Minibinder design against a Myroides adenylyltransferase/cytidyltransferase family protein

The target is an adenylyltransferase/cytidyltransferase family protein from Myroides.

Target sequence: MKTGITFIAFDHLHAGYISMLEEAKSQCDYLIVGLQTNPNNKKDYKVLTPKSLVERYIQLNACKYVDEIVPYITDQDLEDIMCSFNIDVRIIGEEYKGKNFTAKSYCLKKGIEIYYNKR

Starting binder: MSEERKERVVRYWQRALRLFAPLMDEFIELSRRMSPREVAYAERQLRRLLRQLERNLEAVRRQ

All structures and binding effects described here are computed, not measured.

The first mutant combines Pro22Thr and Leu53Arg in the binder. Pro22, on the first helix, has no steady target contact, while Leu53, on the second, rests against target Pro71. If these replacements are made, binding is likely to be poorer than for the starting design, which remains the incumbent. Thr22 stays unengaged, and Arg53 forms a salt bridge with target Glu68 and a hydrogen bond to the Ile69 backbone. These may not repay the lost nonpolar contact, though Thr22 could share the blame.

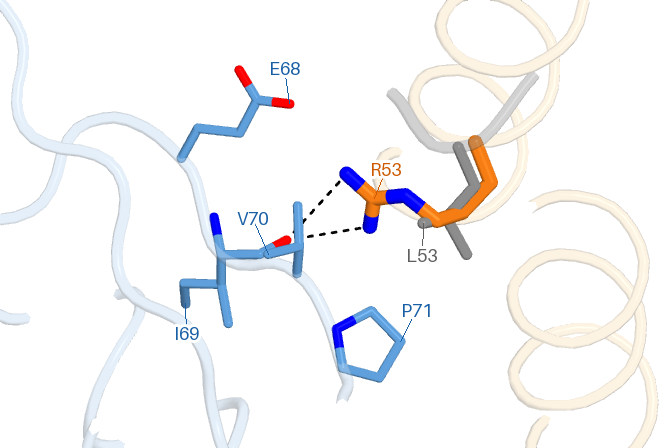
Leu53Arg near target Glu68, Ile69, Val70 and Pro71, with the old side chain gray, the new one orange and target residues blue. Each close-up shows one of several predicted models, with close polar atoms joined by dashes; only those that persist from model to model count as bonds in the text.

Next come Glu26Asn and Gln52Asp. Binder Glu26 lies against target Lys51 and Val54 and hydrogen-bonds to the Val54 backbone, while binder Gln52 touches target Glu68. Compared with the incumbent, this mutant shows a large predicted loss of affinity. Asn26 only grazes target Pro50, and Asp52 puts a negative charge beside target Glu68. Both the lost anchor and the repulsion are plausible causes.

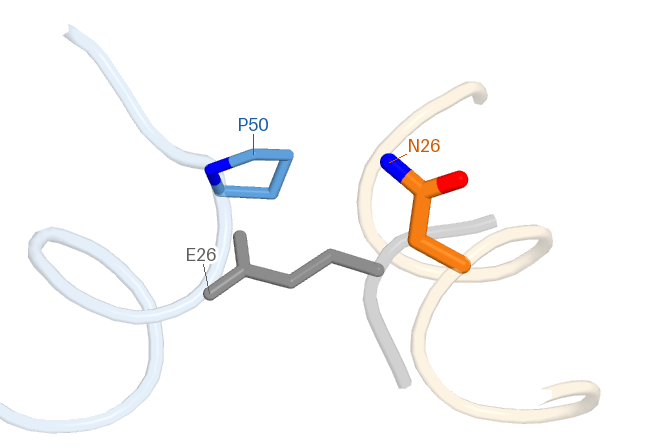
Glu26Asn near target Pro50, with the old binder laid onto the new pose.

Val9Met changes a first-helix residue that sits against target Asp80. Once it is introduced, the modelled interaction weakens sharply. Met9 reaches target Cys83 and Ser84 instead, and binder Val60 loses contact with Ser84. The longer side chain probably crowds a spot where compact valine fits.

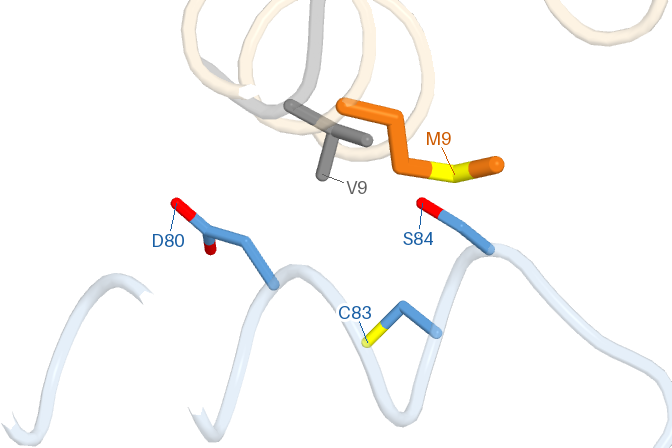
Val9Met near target Asp80, Cys83 and Ser84.

Glu26Asp shortens the binder side chain lying on target Lys51 and Val54, and is paired with Tyr41Phe, where the tyrosine only brushes target Ile58 and Ala62. Carrying both, the modelled complex appears less stable than the incumbent. Phe41 settles on target Ile58. Asp26 hydrogen-bonds to target Ser52 and still touches Val54, but loses Lys51 and the backbone bond. Keeping the charge without glutamate's reach may be insufficient.

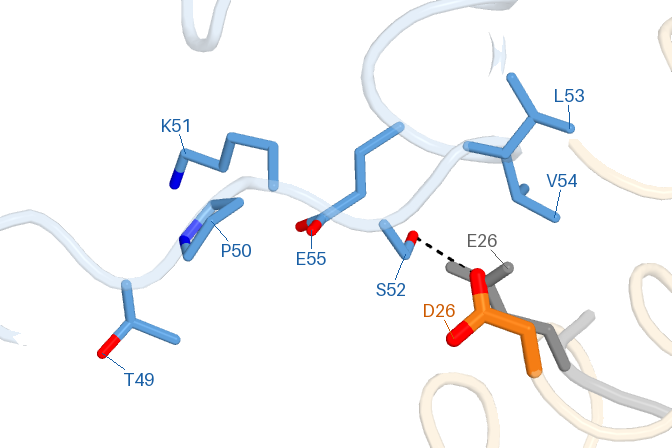
Glu26Asp beside the target stretch from Thr49 to Glu55.

Arg15Tyr replaces a first-helix arginine that forms a salt bridge with target Asp77. If it is made, binding is likely to be much poorer. Tyr15 leans on target Ile73, and binder Leu19 loses its contacts with target Leu53 and Pro71. A neutral ring seems a poor substitute for a positive charge facing this aspartate.

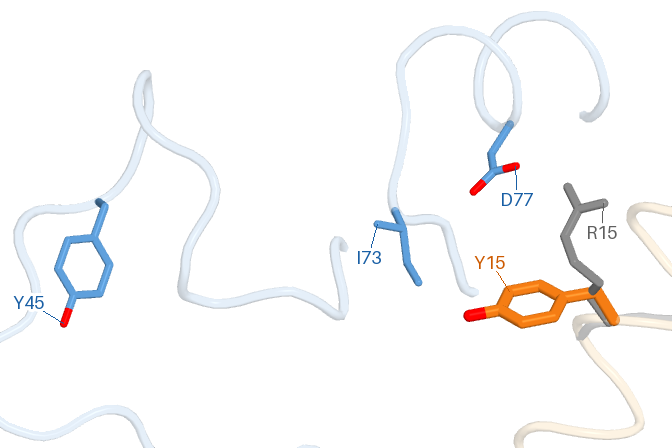
Arg15Tyr near target Tyr45, Ile73 and Asp77.

Tyr12Glu alters a binder residue that nestles against target Asp77, Asp80 and Ile81 and hydrogen-bonds to the Pro71 backbone. Relative to the incumbent, the mutant shows a steep drop in predicted affinity. No reliable bound arrangement emerges, so new contacts cannot be assigned. Removing the ring and placing an acid among aspartates would both be expected to hurt.

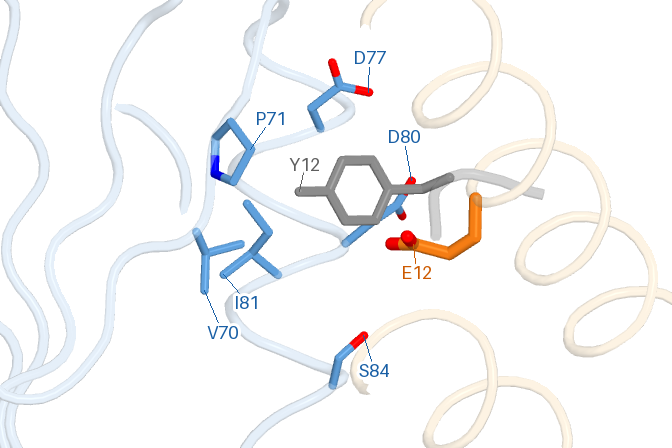
Tyr12Glu with target Val70, Pro71, Asp77, Asp80, Ile81 and Ser84.

Val9Met returns alongside Leu23Ala. Binder Val9 touches target Asp80, and binder Leu23 covers target Leu53 and Val54. Once both replacements are introduced, the computed interaction weakens greatly. Met9 again shifts to target Cys83 and Ser84, while Ala23 scarcely reaches the leucine's partners. That probably sacrifices hydrophobic burial, but Val9Met is very damaging alone, so the cost of alanine is unresolved.

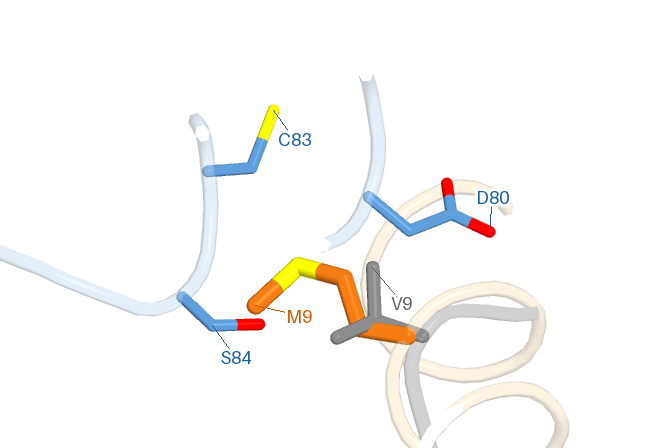
Val9Met, in the mutant with Leu23Ala, near target Asp80, Cys83 and Ser84.

Tyr12Phe removes the hydroxyl from the binder ring that sits by target Pro71, Asp77, Asp80 and Ile81. It comes with Gln45Glu, at a second-helix residue hydrogen-bonded to target Tyr57 and Asn61. Carrying this pair, the complex is predicted to be more stable, and the mutant becomes the incumbent. Phe12 gives up the Pro71 bond but adds target Val70 and Tyr72 to its neighbors. Glu45 preserves the glutamine's bonds, and binder Gln52 gains one to target Glu68. Better seating of the ring is a plausible reason, although neither replacement is tested alone.

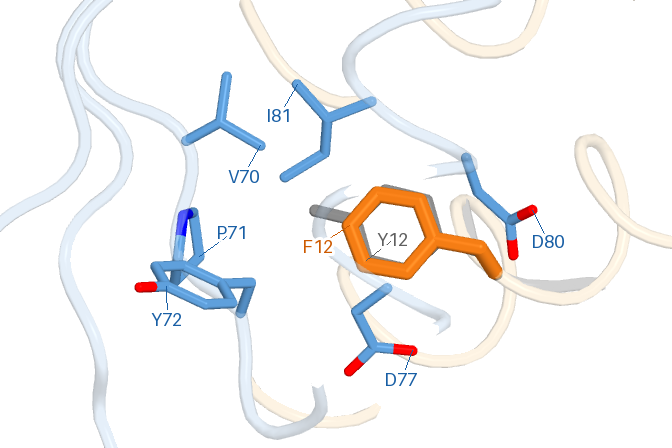
Tyr12Phe among target Val70, Pro71, Tyr72, Asp77, Asp80 and Ile81.

Arg8Gln and Ala42Val follow. In the incumbent, Arg8 touches target Gln76 and pairs with Asp80, while Ala42 just reaches target Ile58. If both are made, binding is likely to be better, and they are carried forward. Gln8 hardly meets the target, but binder Arg5 takes up a salt bridge with target Asp80. Val42 presses on target Ile58, joined by binder Tyr41 and Glu45. The gain may come from fuller cover of that isoleucine, with Arg5 making up for the missing charge.

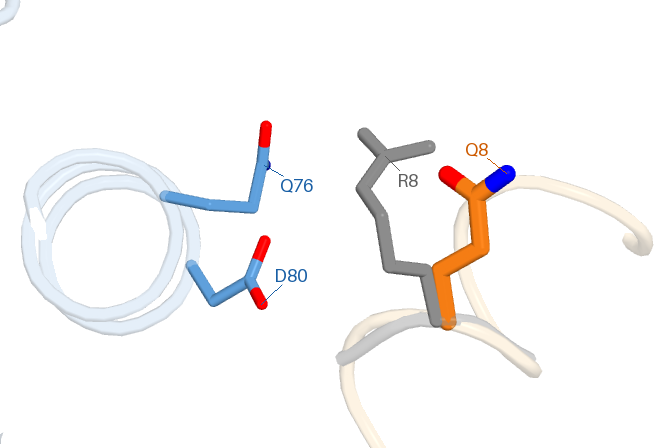
Arg8Gln near target Gln76 and Asp80.

Phe27Leu changes a first-helix residue in glancing contact with target Val54. Against the incumbent, the mutant shows a gain in predicted affinity and takes its place. Leu27 is just as peripheral, though neighboring Glu26 adds a hydrogen bond to the target Ser52 backbone. The smaller side chain may let the helix settle, but its own contacts do not explain the gain.

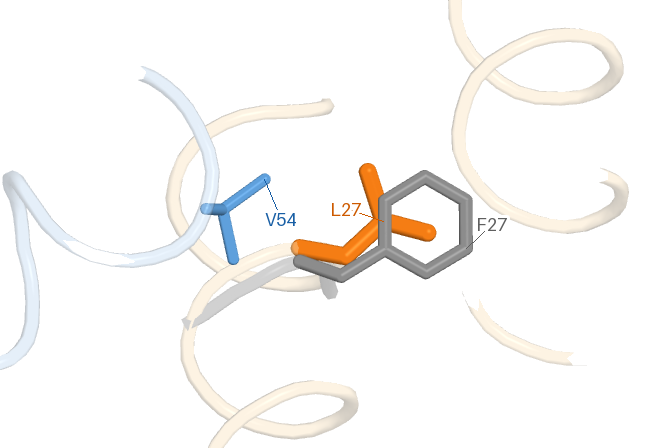
Phe27Leu near target Val54.

Glu45Arg and Arg48Glu swap charges on the binder's second helix. Glu45 touches target Ile58, hydrogen-bonds to Asn61 and makes a backbone hydrogen bond with Tyr57, while Arg48 has no steady partner in the incumbent. Once the swap is introduced, the predicted interaction stays about the same, and the incumbent stands. Arg45 keeps only the Ile58 contact, and Glu48 is unengaged. The hydrogen bonds at position 45 therefore look dispensable in this pairing.

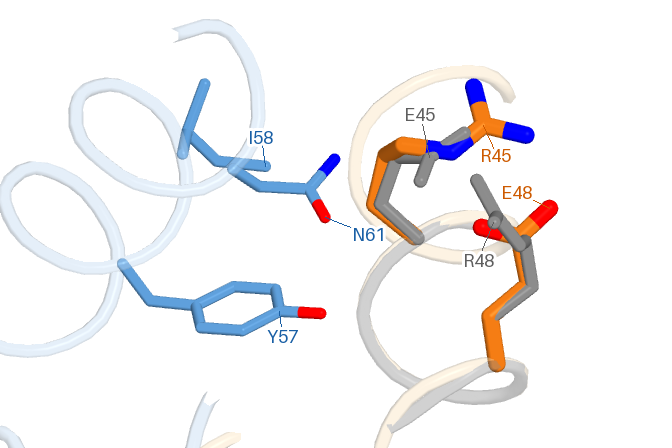
Glu45Arg and Arg48Glu near target Tyr57, Ile58 and Asn61.

Arg15Lys revisits the binder's salt bridge to target Asp77. Carrying it, the modelled complex appears about as stable as the incumbent, which is retained. Lys15 forms the same bridge. Taken with the tyrosine mutant, this suggests that positive charge matters more here than arginine's particular shape.

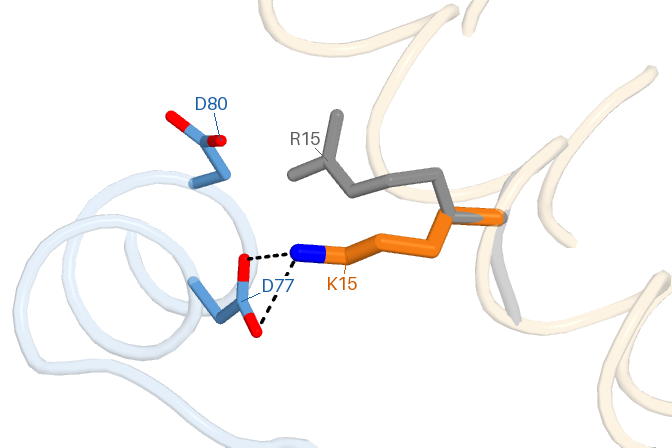
Arg15Lys near target Asp77 and Asp80.

Phe12Thr and Trp13Phe change adjacent binder aromatics. Phe12 lies among target Val70, Tyr72, Asp77, Asp80 and Ile81, while Trp13 covers Val70, Ser84 and Phe85 and hydrogen-bonds to Ser84. If both are made, binding is likely to be far poorer. Thr12 hydrogen-bonds to the aspartates but loses the other partners, and Phe13 loses Val70 and the Ser84 bond. The new polar contacts apparently cannot replace aromatic bulk, though the cost cannot be divided between the positions.

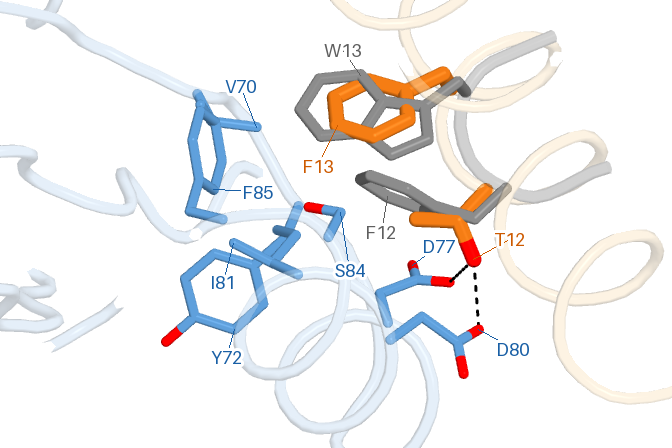
Phe12Thr and Trp13Phe near target Val70, Tyr72, Asp77, Asp80, Ile81, Ser84 and Phe85.

Glu26Pro is paired with Leu27Lys. Binder Glu26 now touches target Pro50, Lys51 and Val54 and bonds to the backbone of Ser52 and Val54, while binder Leu27 skims Val54. Compared with the incumbent, this mutant shows a loss of predicted affinity. Neither new residue holds a steady target contact. Losing the glutamate's bonds is a likely cause, and proline may also distort the helix.

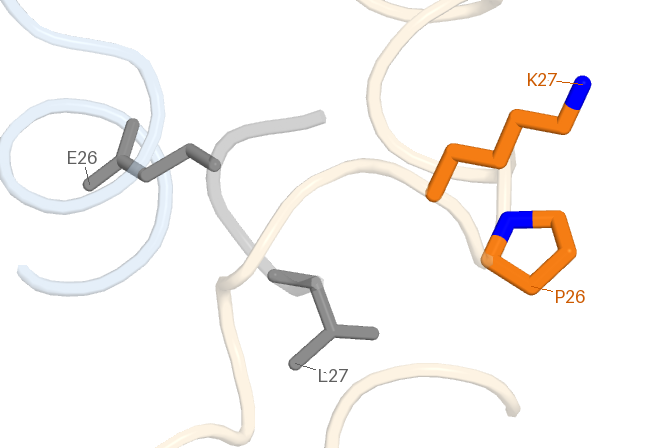
Glu26Pro and Leu27Lys, with the old binder laid onto the new pose and no target residue close enough to draw.

Leu46Phe and Arg48Tyr put rings on the second helix, where Leu46 rests on target Tyr57 and Arg48 has no lasting contact. Once they are introduced, the modelled interaction weakens substantially. Phe46 touches target Val54 as well as Tyr57, and Tyr48 finds no partner. Binder Tyr41 and Glu45 both leave target Ile58, suggesting that the added bulk displaces the helix.

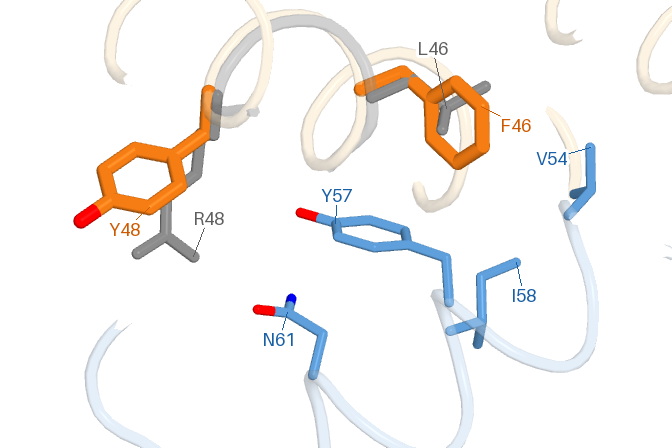
Leu46Phe and Arg48Tyr near target Val54, Tyr57, Ile58 and Asn61.

Gln8Asn shortens a binder residue that only brushes target Gln76 and Asp80. Carrying it, the complex is predicted to be about as stable as the incumbent, and the replacement is not kept. Asn8 still grazes target Asp80. An edge position with so little contact probably tolerates either amide.

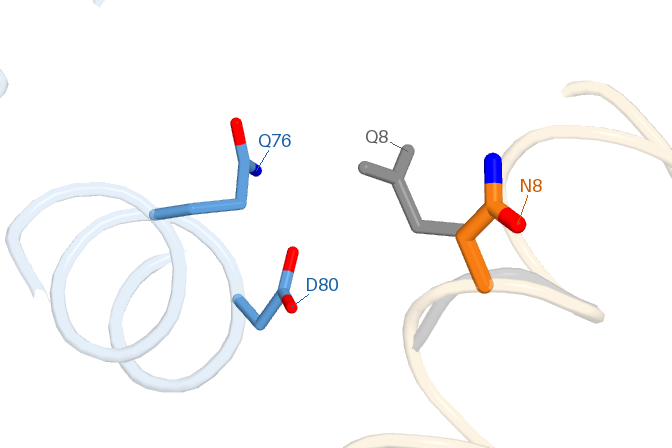
Gln8Asn near target Gln76 and Asp80.

Glu45Arg is also tried with Ala59Arg. Binder Glu45 engages target Tyr57, Ile58 and Asn61, whereas Ala59 has no steady contact. If both are made, binding is likely to be comparable, so the incumbent stays. Arg45 retains Tyr57 and Ile58 but loses Asn61. Arg59 hydrogen-bonds to the target Ser84 backbone and touches Phe85. Those additions may be too exposed to matter, or may offset a small loss.

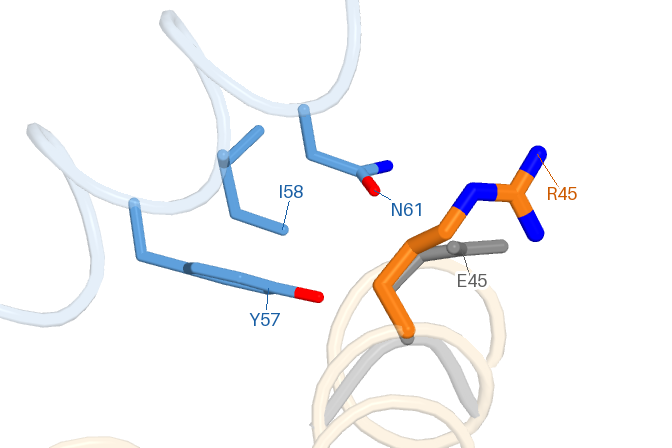
Glu45Arg near target Tyr57, Ile58 and Asn61.

The best design carries Arg8Gln, Tyr12Phe, Phe27Leu, Ala42Val and Gln45Glu. It is predicted to bind far better than the starting binder, with a confidently modelled interface.

Final binder: MSEERKEQVVRFWQRALRLFAPLMDELIELSRRMSPREVAYVERELRRLLRQLERNLEAVRRQ

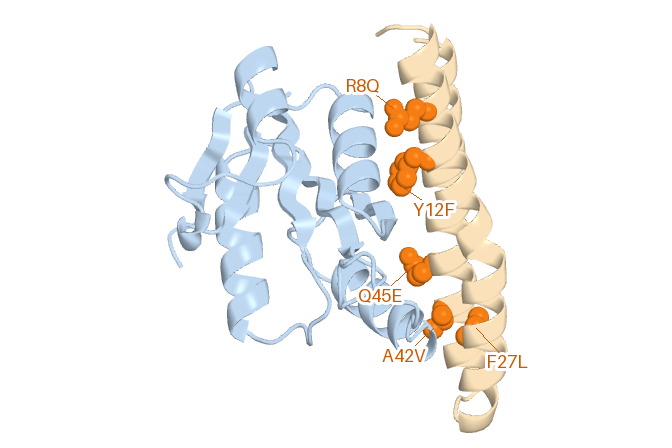
The whole final complex, with the target pale blue, the binder pale orange and the side chains that differ from the start as orange spheres.

The predictions favor a binder whose first helix presents aromatic side chains at positions 12 and 13, phenylalanine and tryptophan in the best design, to the target surface around Val70, Ile81 and Phe85. Beside them, position 9 suits compact valine, and position 15 needs a positive charge for target Asp77, with arginine or lysine serving equally. Binder Arg5 supplies a partner for target Asp80. Farther along, the favored design keeps Leu23 over target Leu53 and Val54, glutamate at 26 to reach the target backbone, and leucine in preference to phenylalanine at 27. Support for Glu26 is consistent but comes entirely from paired replacements.

On the second helix, the models favor moderately sized nonpolar residues, with Val42 on target Ile58 and Leu46 and Leu49 on target Tyr57. Binder positions 8, 45 and 59 appear more permissive. The changes to avoid are methionine at 9, an acid at 12 and tyrosine at 15. On the weaker evidence of paired replacements, the predictions also discourage shrinking the aromatics at 12 and 13, shorter residues or proline at 26, extra bulk at 46, an acid at 52 facing target Glu68, and arginine at 53.